# Residue-level changes in a minibinder against a RusA family endodeoxyribonuclease

## Target and starting design

The target was a RusA family crossover junction endodeoxyribonuclease from *Rosenbergiella australiborealis*, possibly one domain of the full protein. Enzymes of this family cut the four-way DNA junctions that form during recombination. The binder was a 71-residue minibinder. Every structure and every binding outcome below was computed by a structure prediction model, by scoring its predicted interfaces, and none was measured.

Target sequence: MNEYRITLPWPPSNNTYYRHARGRNYLSEKAEKFAEEVNSIIQQQYLALKIPQKLSVTIYASPPDNRKRDLDNVLKGLFDAITKAGFWLDDSQIDHLSISRIAKRKGGGIHMQVRTLDDDSLLTWEDICSG

Starting binder sequence: QSSESIKEMMKMTVQIYQRMADRLMEIAKENGISSKKAGRMLAKLLSGFNKVMEELRELLAAEEAMEAAQQ

The two are predicted to dock like this:
Amino acid sequence: MNEYRITLPWPPSNNTYYRHARGRNYLSEKAEKFAEEVNSIIQQQYLALKIPQKLSVTIYASPPDNRKRDLDNVLKGLFDAITKAGFWLDDSQIDHLSISRIAKRKGGGIHMQVRTLDDDSLLTWEDICSG
Amino acid sequence: QSSESIKEMMKMTVQIYQRMADRLMEIAKENGISSKKAGRMLAKLLSGFNKVMEELRELLAAEEAMEAAQQ
């Protein structure tokens, strides 16, 4: 069994994720709440597994409204919260990432499909560029 | 066997795995085992845990279906 599916709330944007005060960075209140929600979901689904393998991650992002947003704005907060929840060890394990915007929904949401990769699964520069 | 009893087993199983994973990574670091080799050892541990969890998930689904049919 090497595939995991997780549905998560809409994360705070990158530009509001951290607050800077008195020479230090803090998680914003929104980011703290989001991290708690992610942790609760991971615990409830028995997914605090510290998965050690390289990963292929597919993300479907359903925005909460029609506001113009960069597709990748959700990623930093999302991956930080998942790492803190102990689903994987570090987001540097991600060797393949696909993200798609999908139709909006009230409150927004993220659906993730995470699949483990075999050792030695990386393509080489020659694999990509020779032809 | 209630579904709650199966859920408690699943929680305990995850907690046992987490403690074993943490300890394995600590021992690997203390003994100079590379992160790559330690990761492969941990992946083998996770594989066994996943098989146990799959069986528990199947038992839970069956029990929840039985409980729903009795409601």

The site centred on a target loop running from Tyr46 to Gln53, with target Gln45 at the end of the preceding helix and target Tyr4 on a nearby strand. The loop offered an aromatic ring (Tyr46), greasy side chains (Leu49, Ile51, Pro52), a positive charge (Lys50) and exposed backbone.

In the starting model, two binder helices covered this loop. On helix 1, binder Met10 and Val14 lay against target Tyr46, Tyr17 and Gln18 hydrogen-bonded to the backbone of target Leu49 and Ala48, and Asp22 paired with target Lys50. On helix 2, binder Leu42, Ala43, Leu46 and Phe49 covered target residues from Leu49 to Gln53. Farther along, binder Asn50 hydrogen-bonded to target Tyr4, Met53 rested on target Tyr46, and Arg57 reached the backbone of target Gln45.

In each round, replacements were made in the best design so far, called the reference.

## Round 1: G39T

Binder Gly39, on helix 2, has no side chain and made only slight contact with target Pro52. The replacement gave it a small branched one. The variant is expected to be a stronger binder than the starting design, and it became the reference. Thr39 rested firmly against target Pro52, probably because its methyl group added nonpolar surface where glycine had none.

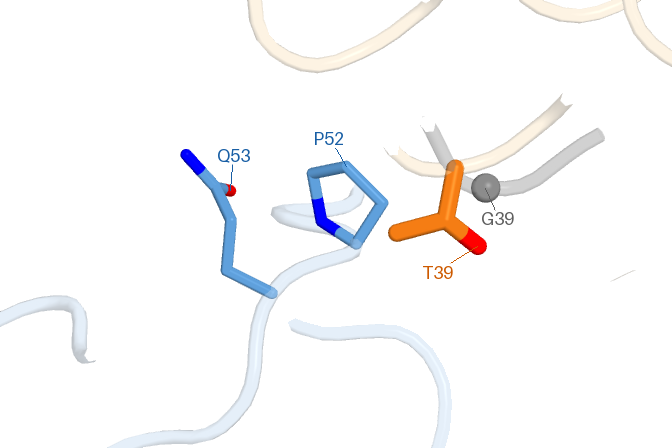
Close-up of G39T near target Pro52 and Gln53, with the old side chain in gray, the new one in orange and the target's residues in blue. In every panel, a dashed line is a polar contact in that particular model; the text counts only contacts that most of the models share.

## Round 2: M12R and V14L

Both replacements were on helix 1. Binder Met12 had no steady contact with the target, while Val14 lay against target Tyr46. Predicted binding was stronger than the reference's, so both changes were carried forward. Arg12 still made no steady contact, Leu14 kept its place on target Tyr46, and binder Phe49 now packed against target Leu49. The larger nonpolar side chain of leucine may have suited the tyrosine ring, but the two changes were not tested apart.

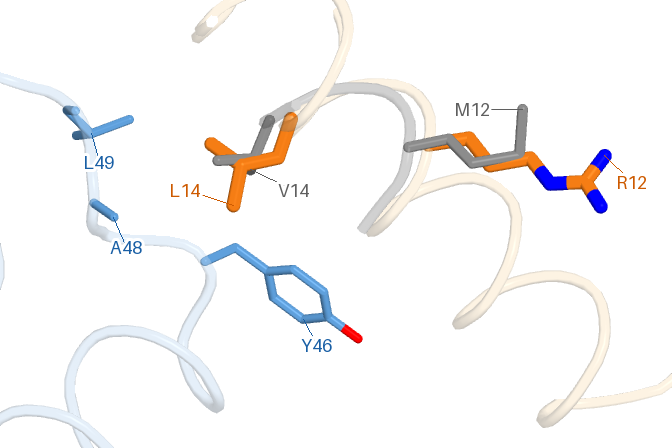
Close-up of V14L and M12R, with target Tyr46, Ala48 and Leu49.

## Round 3: K7E and T39S

Binder Lys7, near the start of helix 1, only grazed target Tyr46. Thr39 was the residue introduced earlier against target Pro52. The pair of replacements came out behind the reference in the prediction and was dropped. Glu7 still only grazed Tyr46, binder Lys11 moved onto that ring, and Ser39 kept just a marginal contact with Pro52. Serine lacks threonine's methyl group, which may have cost nonpolar contact, though the charge reversal at position 7 could also have contributed.

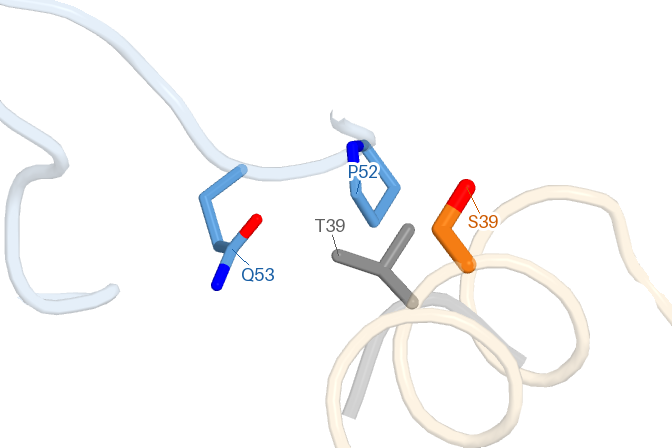
Close-up of T39S, with target Pro52 and Gln53.

## Round 4: F49H

Binder Phe49, on helix 2, packed against target Leu49. The replacement exchanged its ring for a smaller, more polar one. The variant is expected to be a stronger binder, and it became the reference. His49 had only a faint contact with Leu49, while binder Arg40 now lay against target Asp119. The loss of packing at position 49 does not explain the gain; the new contact between oppositely charged residues may have helped.

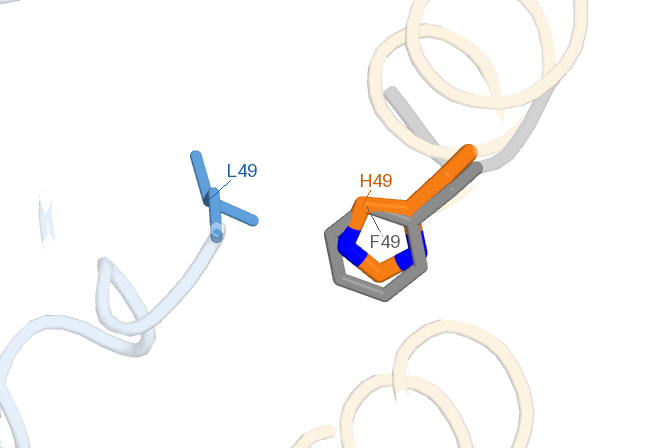
Close-up of F49H, with target Leu49.

## Round 5: M53I

Binder Met53, toward the far end of helix 2, rested on target Tyr46. Isoleucine is also nonpolar, but shorter and branched. Predicted binding was far weaker, and the reference stood. The model no longer placed the binder with confidence, so no new contacts can be read. A likely reason is that isoleucine could not replace methionine's long, flexible reach to the tyrosine.

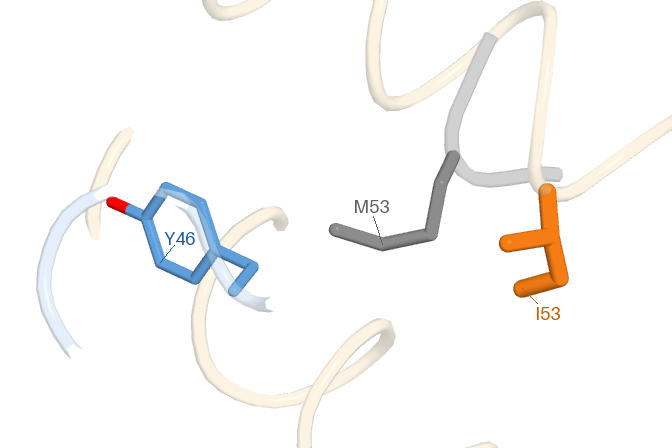
Close-up of M53I laid onto the earlier design's pose, with target Tyr46.

## Round 6: L42I

Binder Leu42, on helix 2, lay against target Pro52. The replacement kept the size and greasiness of the side chain and changed only its branching. The prediction put the variant level with the reference, which was retained. Ile42 held the same contact with Pro52, which suggests that a nonpolar side chain of this size matters more here than its exact shape.

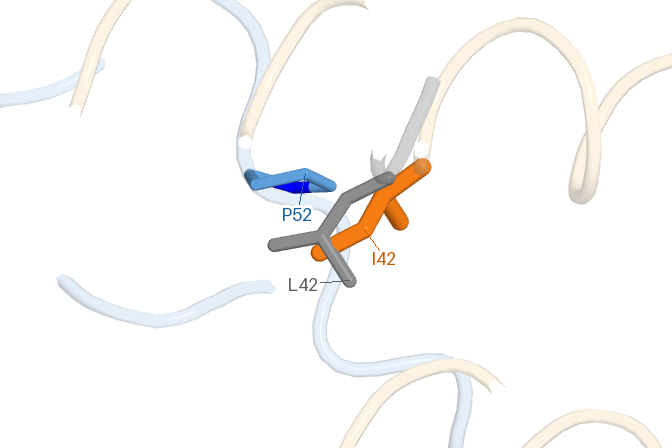
Close-up of L42I, with target Pro52.

## Round 7: M10K and A43V

Binder Met10, on helix 1, rested on target Tyr46, and Ala43, on helix 2, sat against target Gln53. One replacement introduced a positive charge, the other a bulkier nonpolar side chain. Together they are expected to give a much weaker binder, and neither was kept. The predicted placement lost its confidence, leaving no dependable contacts to compare. Lost greasy contact at position 10 and added bulk at position 43 are both plausible causes, and this round could not separate them.

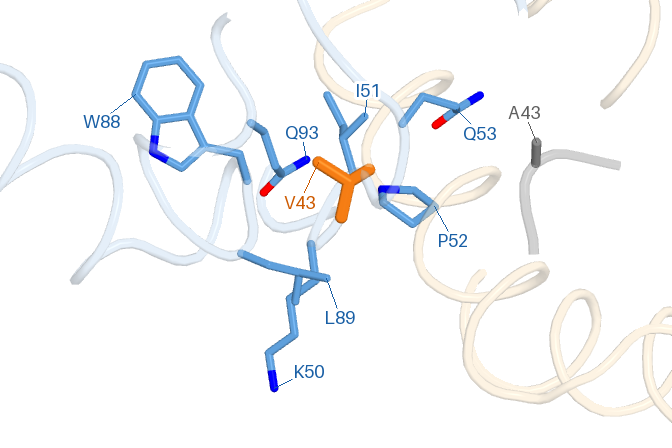
Close-up of A43V laid onto the earlier design's pose, with target Lys50, Ile51, Pro52, Gln53, Trp88, Leu89 and Gln93.

## Round 8: M10N

Binder Met10 was changed alone this time, from a long nonpolar side chain on target Tyr46 to a short polar one. The variant fell far behind the reference in the prediction and was discarded. Again the model settled on no reliable placement. Asparagine probably could not supply the nonpolar surface that methionine laid against the tyrosine.

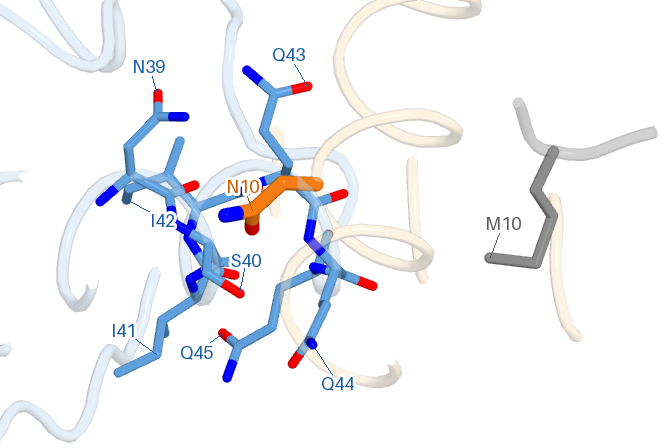
Close-up of M10N laid onto the earlier design's pose, with target Asn39, Ser40, Ile41, Ile42, Gln43, Gln44 and Gln45.

## Round 9: A43D

Binder Ala43 still sat against target Gln53. The replacement put a short, negatively charged side chain there. Predicted binding was weaker, and the reference was unchanged. Asp43 gained hydrogen bonds to the backbone of target Met1 and to target Asn2 and Thr116. Meanwhile, binder Thr39 lost its contact with target Pro52, and Arg40 lost both its packing and its salt bridge with target Asp119. The new polar contacts apparently did not make up for these losses.

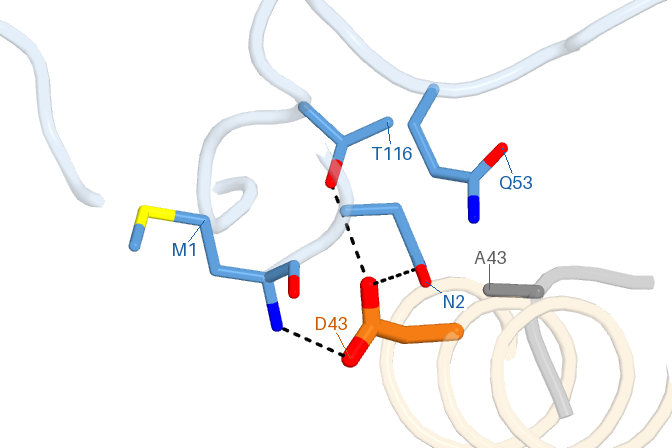
Close-up of A43D, with target Met1, Asn2, Gln53 and Thr116.

## Round 10: A43I

The same alanine, against target Gln53, was replaced by a large, branched nonpolar residue. The variant is expected to be a much weaker binder and was not carried forward. No trustworthy placement emerged from the model. Isoleucine was probably too bulky for the space that alanine occupied beside the target.

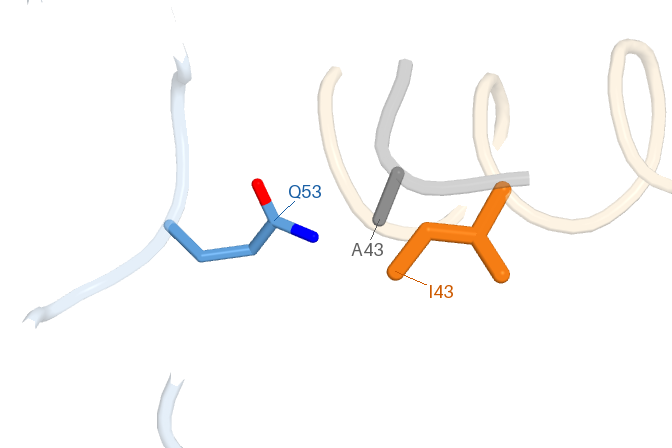
Close-up of A43I laid onto the earlier design's pose, with target Gln53.

## Round 11: T39F

Binder Thr39 touched target Pro52 and Gln53. Phenylalanine offered a much larger, aromatic surface at the same point. It came out behind the reference in the prediction, and threonine stayed. Phe39 remained on Pro52 and reached target Leu89, but the contact with Gln53 was gone, as was a salt bridge between binder Lys36 and target Asp120. The added nonpolar contact may not have offset the lost charge pairing.

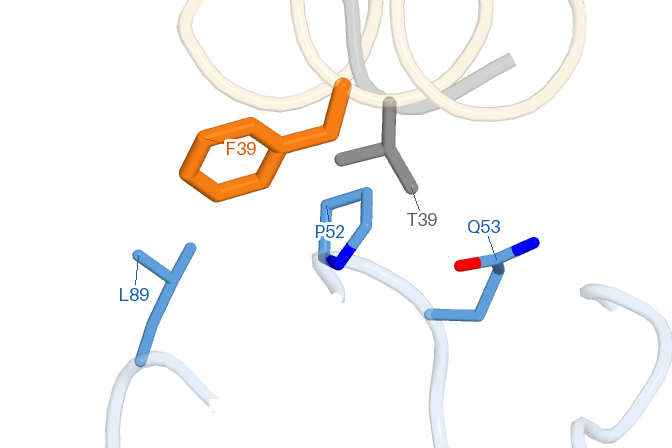
Close-up of T39F, with target Pro52, Gln53 and Leu89.

## Round 12: M9E and E54D

Neither binder Met9, on helix 1, nor Glu54, on helix 2, had a steady contact with the target. One replacement exchanged a nonpolar side chain for an acidic one; the other shortened an acidic side chain. Predicted binding was stronger, and both changes entered the reference. Neither new residue gained a steady contact, and binder Arg40 no longer packed against target Asp119. The contacts do not explain the improvement, nor do they show which replacement mattered.

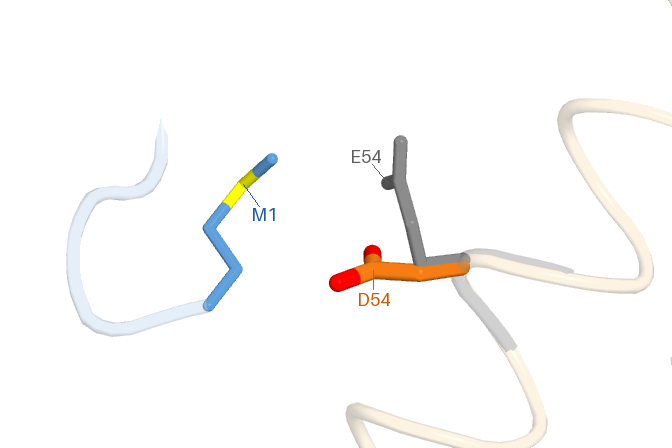
Close-up of E54D, with target Met1.

## Round 13: Q18L and N31K

Binder Gln18, on helix 1, hydrogen-bonded to the backbone of target Ala48. Asn31, near the end of that helix, had no steady contact. The double variant is expected to be a weaker binder, and the reference was kept. Leu18 packed against target Leu49 and Lys50, and binder Asn50 against target Tyr4, while Lys31 stayed clear of the target. The salt bridge from binder Asp22 to target Lys50 and the contact between binder Thr39 and target Pro52 both disappeared. Leucine cannot make glutamine's side-chain hydrogen bond, a probable part of the cost, although N31K was not tested separately.

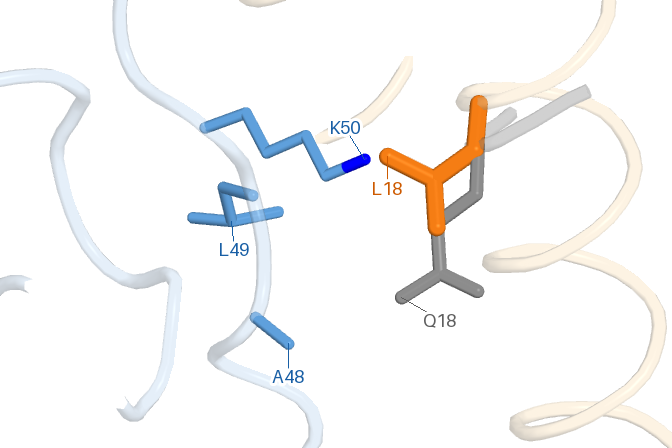
Close-up of Q18L, with target Ala48, Leu49 and Lys50.

## Round 14: T13V and A43K

Binder Thr13, on helix 1, had no steady contact with the target, and Ala43 lay against Gln53 as before. The second replacement gave position 43 a long, positively charged side chain. The pair came out behind in the prediction and was set aside. Lys43 kept the contact with Gln53 and formed a salt bridge with target Asp118, while Val13 touched nothing steadily. However, binder Thr39 left Gln53, Arg40 lost its salt bridge with target Asp119, and Met53 came off target Tyr46. One new charge pair seems not to have repaid those losses.

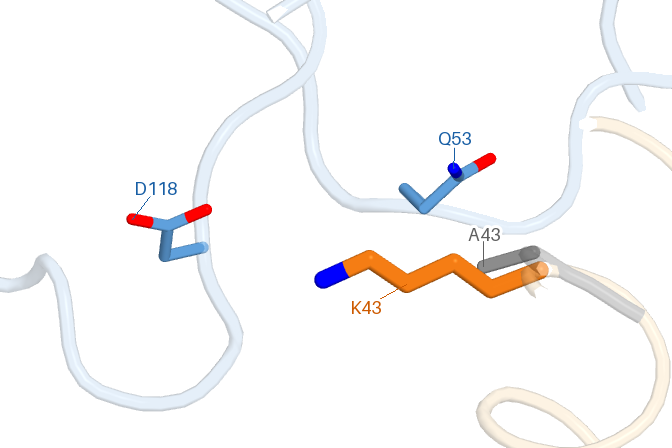
Close-up of A43K, with target Gln53 and Asp118.

## Round 15: A21V and A43K

Lysine was tried again in place of binder Ala43, this time with a change at Ala21, a helix 1 residue without steady target contact. Predicted binding was essentially unchanged, and the reference remained in place. Val21 packed against target Lys50, binder Met25 against target Leu89, and Lys43 against Gln53. Lost were binder Thr39's contact with Gln53, Arg40's salt bridge with target Asp119, and Arg57's hydrogen bond to the backbone of target Gln45. Gains and losses may roughly have cancelled.

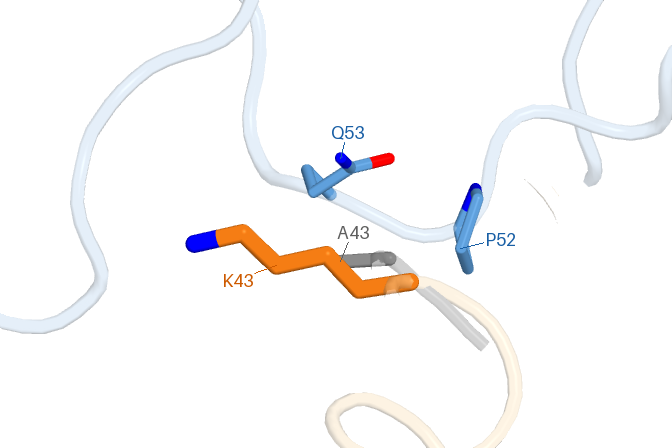
Close-up of A43K, made together with A21V, with target Pro52 and Gln53.

## Round 16: A43E

Here binder Ala43, beside target Gln53, became a longer acidic residue, with no other change. The variant is expected to be a weaker binder than the reference, which was kept. Glu43 still packed against Gln53 but sat close to target Asp118. Repulsion between the two negative charges is the likely reason.

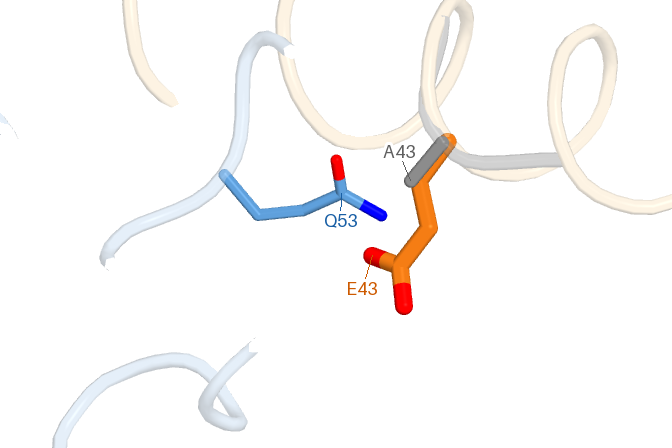
Close-up of A43E, with target Gln53.

## Final design

The best design overall was the reference from round 12. It carried G39T, M12R, V14L, F49H, M9E and E54D, and is expected to be a much stronger binder than the starting design.

Final binder sequence: QSSESIKEEMKRTLQIYQRMADRLMEIAKENGISSKKATRMLAKLLSGHNKVMDELRELLAAEEAMEAAQQ

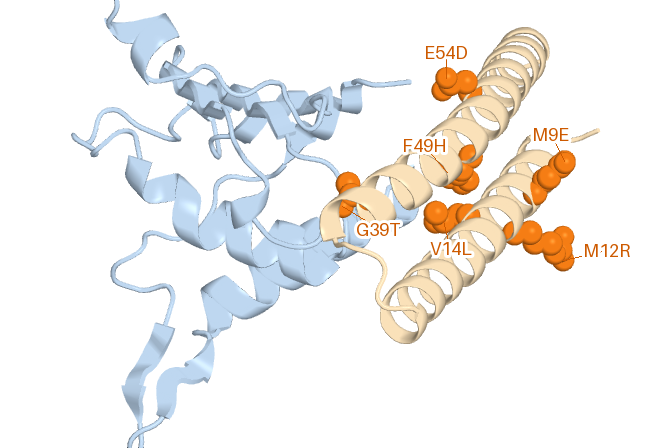
The whole final complex, with the target in pale blue, the binder in pale orange, and the side chains that differ from the start as orange spheres.

## What this target wants from a binder

The predictions favor a nonpolar cover over target Tyr46, built from binder Met10, Leu14 and Met53. Asparagine at position 10 and isoleucine at position 53 each cost the model its confident placement, so long, flexible methionine looks well suited to both.

Around target Leu49, Ile51 and Pro52, they favor binder Leu46 together with leucine or isoleucine at position 42. Position 39 did best with threonine: glycine and phenylalanine were predicted weaker, as was serine, though serine was tested only alongside K7E.

Position 43 favors a small, uncharged residue. Isoleucine was strongly disfavored, and both acidic residues were predicted weaker. Lysine, always tested with a second change, never improved on alanine.

Polar contacts frame this greasy centre. The final model kept binder Tyr17 and Gln18 on the loop's backbone, Asp22 on target Lys50, Asn50 on target Tyr4, and Arg57 on the backbone of target Gln45. Of these, only Gln18 was replaced, and the weaker result came with N31K. Positive side chains at binder positions 36 and 40 suit the acidic stretch around target Asp119.

Some gains remain unexplained. Histidine at position 49 was favored despite touching the target less than phenylalanine, and M9E with E54D helped without steady contacts. In these predictions, more contact at a single position did not reliably mean stronger binding; changes that kept the surrounding contacts in place were the safer choice.